# Reading a nanobody interface through its side chains

The target was Sjogrens syndrome scleroderma autoantigen 1 from Thermocladium, possibly one domain of it: MASSDPVIRRMAELMREGAALTQYACPTCGTPLLRLKSGKYYCARCDKEVVLVKSEEEERSVSIRYGLVGVRDVVYGKIMAISRTLESSREVDDVDRSTAALINLLRALDLLNHLIGGEQEKHAD

The starting binder was a 114-residue nanobody: QVQLVESGGGLVQAEGSLRLSCLVSGDFFEYSILGWYRQAPGKQREFVARIIIDDNKSYADSVRGRFTISKDNSKKTLYLQMGSLQPEDTAVYYCRLLFFDEYWGQGTQVTVSS

The site combined a target helix, running roughly from E59 to D73, with a loop around P27 and the nearby K48 and V51. The binder's CDR1 and CDR3 loops lay against the helix, while CDR2 reached across both regions. Numbering runs sequentially along each chain, without an antibody scheme.

All structures here were predicted by computer, and all outcomes were calculated from their interfaces rather than measured. Each mutant was built from, and compared with, the best design so far, called the parent sequence.

## The helix face and CDR2

The first mutant was R50H+L98P. Binder R50 had formed a salt bridge with target E59, and binder L98 had rested against target E59 and S63. The pair was predicted to destabilize the complex severely, and no reliable binding pose emerged. Histidine is shorter than arginine and mostly uncharged, while proline constrains the backbone, so either could have been responsible.

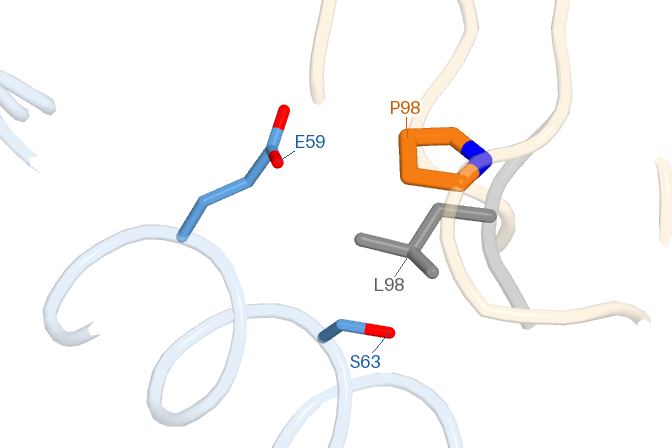
L98P near target E59 and S63, overlaid on the earlier design's pose, with the old side chain gray, the new one orange and target residues blue. In every panel, a dashed line is a polar contact in that particular model; the text goes by what most predictions agree on, which may be fewer bonds.

I53M+F100Q changed binder residues that touched target Y66 and G67, respectively. It was a poorer predicted binder, with an uncertain placement. Glycine leaves a helix surface open for a flat ring to cover, a job that polar glutamine may do badly, though the methionine could also have contributed.

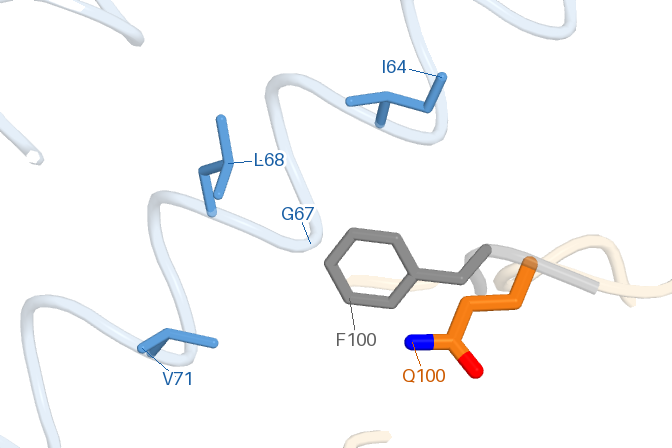
F100Q with target I64, G67, L68 and V71.

In I33T+D55E+Y59F, the binder's I33 had packed against target E59, V62 and S63, its D55 had grazed target K48, and its Y59 had leaned on target P27. This mutant scored far below the parent sequence. It could not be docked with confidence, leaving no contacts to explain the drop.

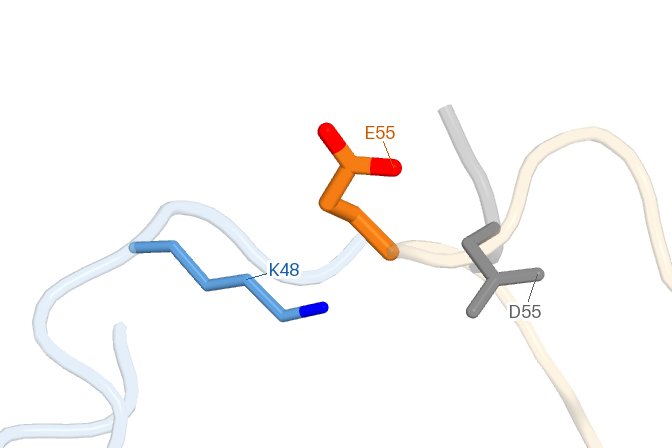
D55E beside target K48, overlaid on the earlier design's pose.

I52T+F100S put small hydroxyl side chains where binder I52 had met target V51, V62 and Y66, and where F100 had covered target G67. The combination was predicted to be very damaging and gave no dependable pose. Shrinking both probably removed too much nonpolar surface.

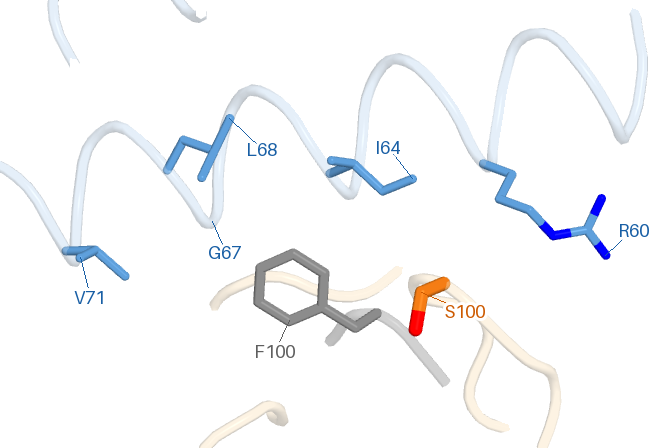
F100S with target R60, I64, G67, L68 and V71.

D55E+Y59F+F99S revisited the binder positions beside target K48 and P27, and also replaced a ring lying on target G67. It was predicted to stabilize the complex and became the parent sequence. Binder F59 made a backbone-to-backbone hydrogen bond with target P27 and touched T28, S99 made a backbone hydrogen bond to target S63, and E55 had no lasting partner. Binder F28 shifted from target V74 to V71, while F100 gained V71 and a backbone hydrogen bond to target R60. Removing one ring may have let its neighbor settle, although no replacement was tested alone.

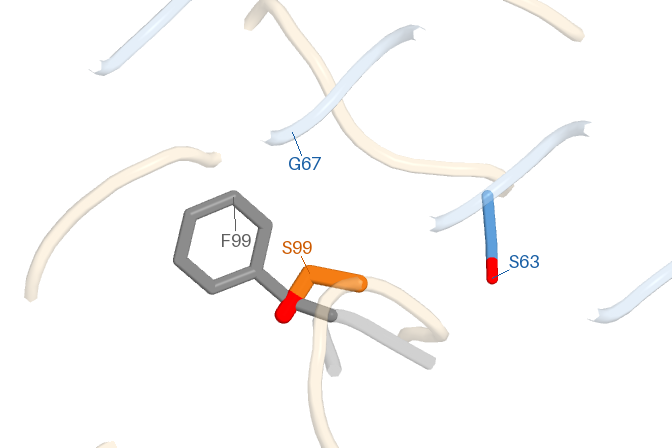
F99S with target S63 and G67.

## CDR1 and CDR3 along the helix

Before F28L+S58N, binder F28 had covered target G70 and V71, and binder S58 had touched target P27. The replacements were predicted to be tolerated, with no clear gain, and were not kept. L28 reached only G70, and N58 stayed on P27, suggesting that the ring's contact with V71 was dispensable.

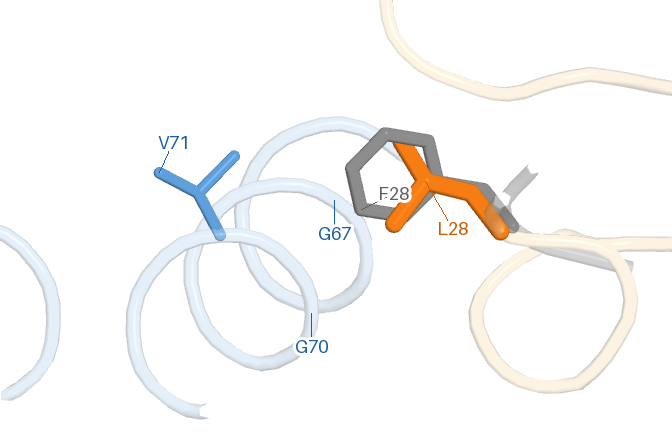
F28L with target G67, G70 and V71.

F28Q+Y31D replaced the same ring along with binder Y31, which had packed on target V69, G70 and D73 and hydrogen-bonded to D73. The result was a much poorer predicted binder without a trustworthy pose. Besides the loss of aromatic surface, an aspartate near target D73 would be expected to bring charge repulsion.

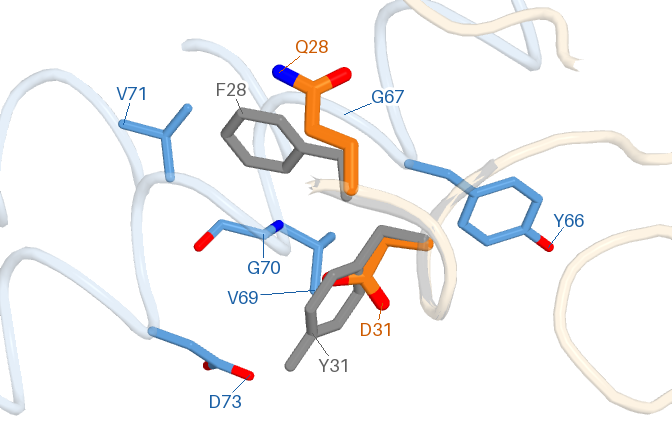
Y31D and F28Q with target Y66, G67, V69, G70, V71 and D73, overlaid on the earlier design's pose.

Next came I52M+F100W. Binder I52 had touched target V51 and Y66, while F100 lay among target I64, G67, L68 and V71 and made its backbone bond to R60. The mutant scored well below the parent sequence, and its position was unresolved. Both new residues were hydrophobic, so shape may have mattered as much as greasiness.

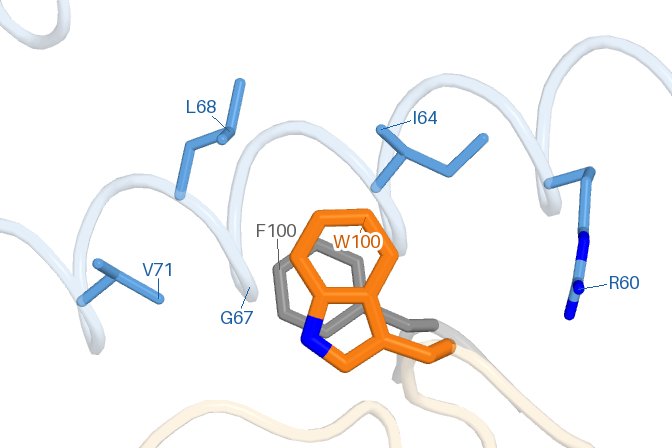
F100W with target R60, I64, G67, L68 and V71.

F28L+L98I+S99E altered the binder's contacts with target G70 and V71, with E59 and S63, and with S63 again through the backbone of S99. A large destabilization was predicted, with no convincing pose. Since F28L had been tolerated earlier, suspicion fell on CDR3: isoleucine branches close to the backbone, and glutamate added negative charge not far from target E59.

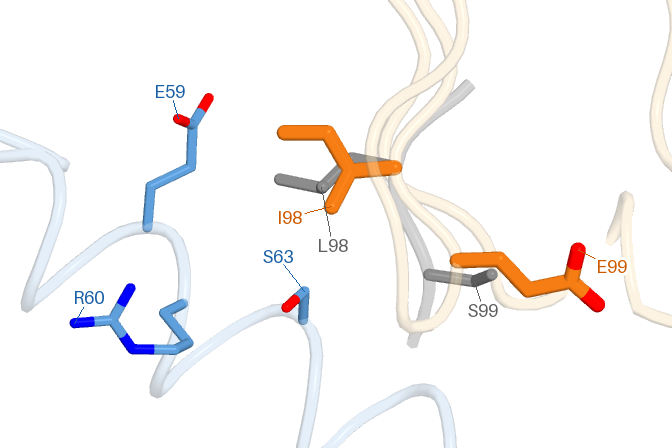
L98I and S99E with target E59, R60 and S63.

## From the P27 loop across to the helix

K57P+S58Q changed a lysine whose backbone hydrogen-bonded to target T28 and a serine touching target P27. It was a better predicted binder and was carried forward. P57 kept the T28 bond, while Q58 stayed on P27 and hydrogen-bonded to the backbone of target V51. Binder E55 also packed on V51 and bonded to its backbone, and binder D54 gained a backbone hydrogen bond to target K48. Proline may have steadied this stretch while glutamine supplied extra reach.

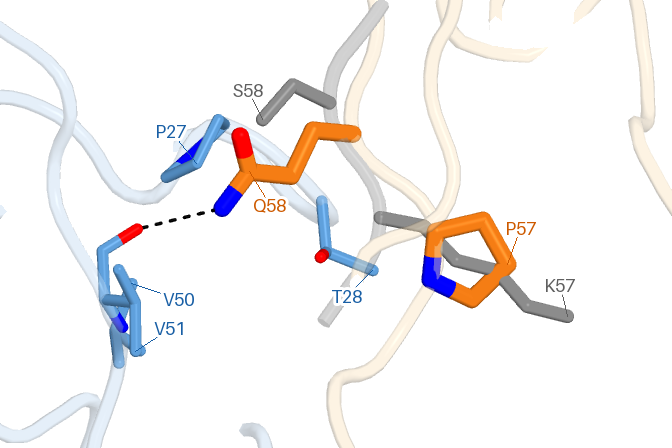
S58Q and K57P with target P27, T28, V50 and V51.

I53G+Q58A removed the binder side chain on target Y66 and trimmed the one spanning target P27 and V51. This was predicted to be highly damaging, and the binder found no well-defined position. Alanine cannot make glutamine's side-chain hydrogen bond, and glycine may have loosened the loop.

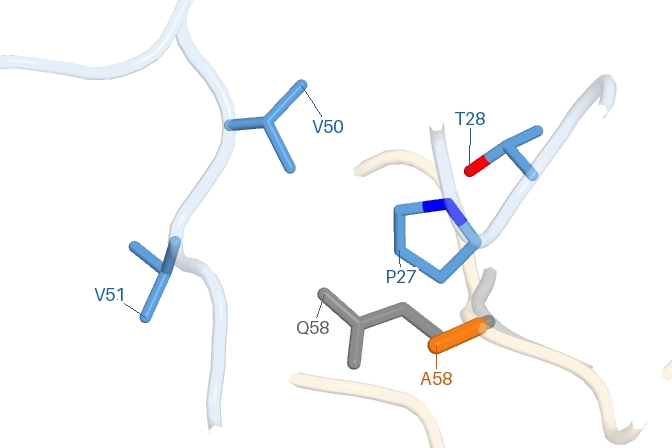
Q58A with target P27, T28, V50 and V51, overlaid on the earlier design's pose.

With F28Y+I53T, hydroxyl groups arrived where the binder had touched target G70 and V71, and target Y66. The mutant scored level with the parent sequence, which stayed in place. Y28 had no steady contact, but T53 still met Y66. Binder Y31 regained packing on target D73, and E55 lost its bond to target V51. Neither original side chain appeared essential.

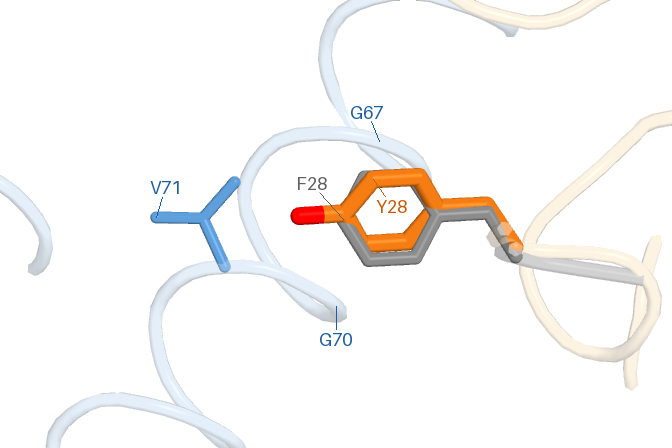
F28Y with target G67, G70 and V71.

E55P+S99L+F100Y involved binder E55 on target V51, S99 with its backbone bond to target S63, and F100 in the patch from target I64 to V71. The set was predicted to destabilize the complex greatly, and no pose was credible. Proline could have distorted CDR2, or tyrosine's hydroxyl could have sat badly among nonpolar residues.

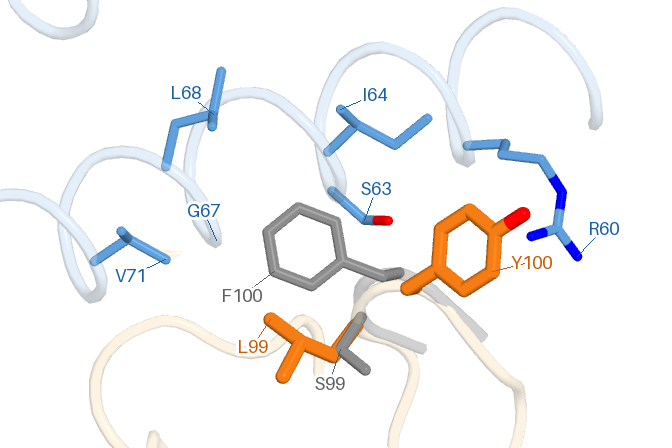
F100Y and S99L with target R60, S63, I64, G67, L68 and V71.

R50Y+F59P replaced the binder arginine paired with target E59 and the phenylalanine whose backbone bonded to target P27. It scored far below the parent sequence. Y50 packed on target V53 and hydrogen-bonded to its backbone, but the salt bridge was gone and P59 made no steady contact. Binder D54, E55 and N56 also lost contacts with target K48, V51 and T28, respectively. Proline lacks a backbone NH, which may have broken the P27 pairing and unsettled its neighbors.

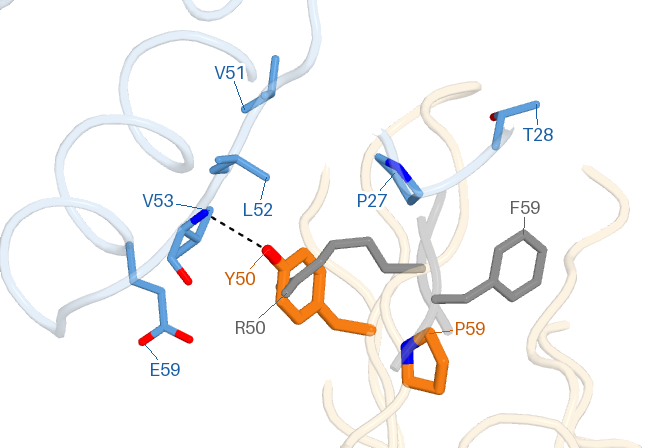
R50Y and F59P with target P27, T28, V51, L52, V53 and E59.

## Around target S63 and Y66

Y31F+I52P removed the hydroxyl from binder Y31, which had bonded to target D73 and lain on V69 and G70, and replaced I52 against target V62 and Y66. The mutant was a far poorer predicted binder whose placement stayed uncertain. The lost hydrogen bond and a proline-strained CDR2 were both plausible causes.

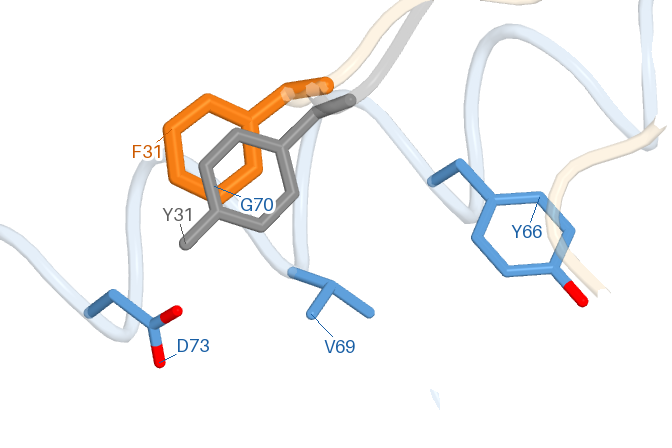
Y31F with target Y66, V69, G70 and D73, overlaid on the earlier design's pose.

F59Y+S99L changed binder residues that made backbone hydrogen bonds to target P27 and S63. It was predicted to leave stability about unchanged and was not adopted. Both bonds survived, L99 touched target G67, and binder F28 and Y31 added packing on target V74 and D73. Backbone bonds can outlast a side-chain swap, which may explain the tolerance. In hindsight, S99L looked a less likely culprit in E55P+S99L+F100Y.

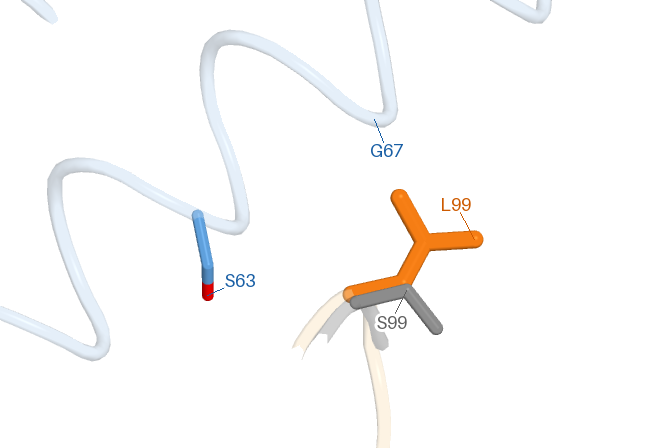
S99L with target S63 and G67.

I33T+I53A shrank the binder isoleucines lying on target V62 and S63, and on target Y66. The pair was predicted to be advantageous and became the parent sequence. T33 hydrogen-bonded to S63, A53 still touched Y66, binder E55 traded its V51 hydrogen bond for one to Y66, and Y31 packed on target D73. Binder D54 and S99 lost their backbone bonds to the target. Threonine plausibly suited the polar serine, and alanine may have made room for E55. Because I33T had also appeared in a much poorer mutant, any benefit seemed to depend on its surroundings.

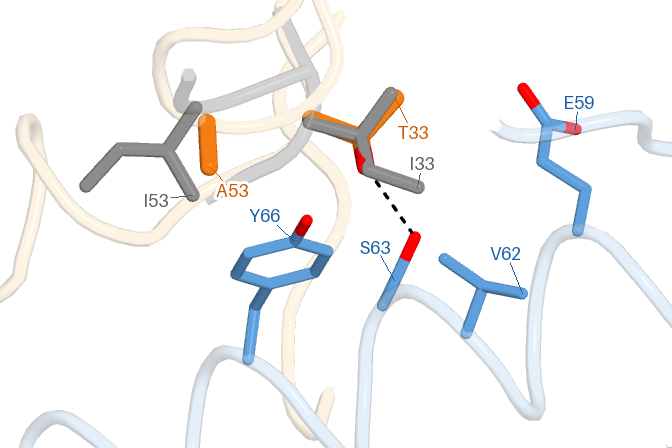
I33T and I53A with target E59, V62, S63 and Y66.

In P57A+F100R, the binder's proline had made a backbone bond to target T28, and its ring had covered target I64, G67, L68 and V71. These replacements were predicted to be severely damaging, with no reliable pose. Burying a charge in that nonpolar patch would be costly, and alanine may have relaxed CDR2.

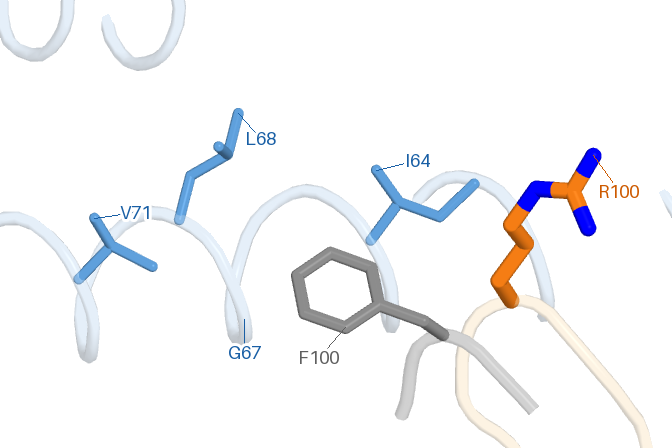
F100R with target I64, G67, L68 and V71.

T33I+A53I+P57I put isoleucine at the binder positions facing target S63, Y66 and T28. It scored far below the parent sequence. I33 packed on V62 and S63 without the hydrogen bond, I53 touched Y66, and I57 kept the T28 bond. Binder E55 lost its hold on target V51 and Y66. New contacts from binder I52, E55 and S99 to target V53, K48 and S63, respectively, did not compensate. Undoing the earlier gain probably hurt, and losing the proline may have added to it.

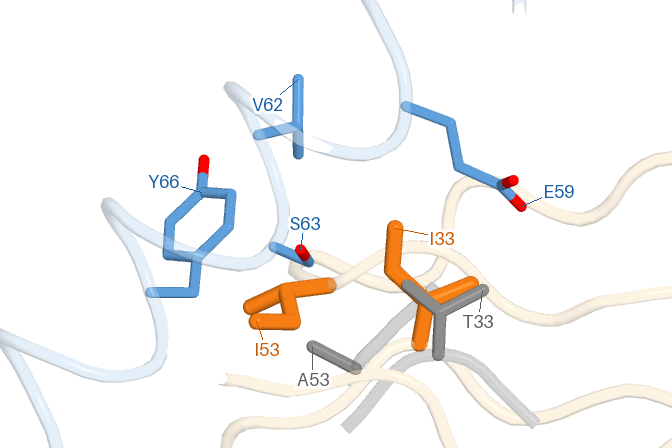
T33I and A53I with target E59, V62, S63 and Y66.

## What this target wants

The best design carried I33T+I53A+D55E+K57P+S58Q+Y59F+F99S. It was a far better predicted binder than the start, with a confidently modelled interface: QVQLVESGGGLVQAEGSLRLSCLVSGDFFEYSTLGWYRQAPGKQREFVARIIADENPQFADSVRGRFTISKDNSKKTLYLQMGSLQPEDTAVYYCRLLSFDEYWGQGTQVTVSS

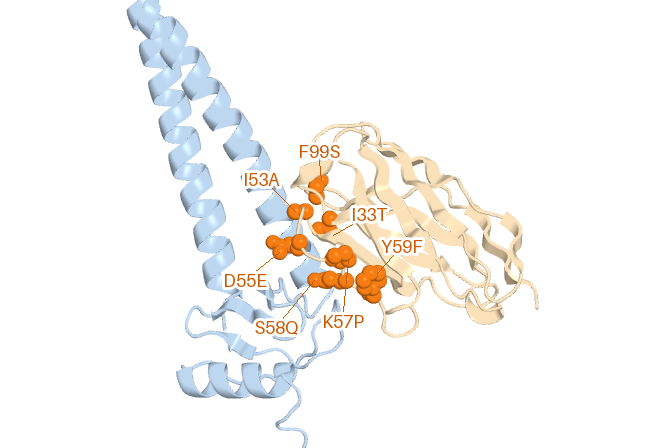
The whole final complex, with the target pale blue, the binder pale orange and side chains that differ from the start as orange spheres.

Along the helix, the predictions favored keeping binder F100 on target I64, G67, L68 and V71, Y31 bonded to target D73, and I52 on target Y66. Around target E59, they favored positively charged R50 and R96, with L98 packed alongside. Smaller side chains did well together at binder positions 33 and 53, with threonine bonding to target S63 and alanine beside Y66.

Across the rest of the site, the favored binder had E55 reaching target Y66, Q58 reaching the target V51 backbone, and the backbones of P57 and F59 pairing with target T28 and P27. Framework R64 also met that loop. Binder positions 28 and 99 allowed some variety, and position 59 accepted phenylalanine or tyrosine.

The predictions argued against replacing binder F100, even with another ring, against losing the Y31 hydroxyl or R50 charge, and against proline at binder positions 52, 55, 59 or 98. Each warning came from combined replacements, so the evidence against any single one remained indirect.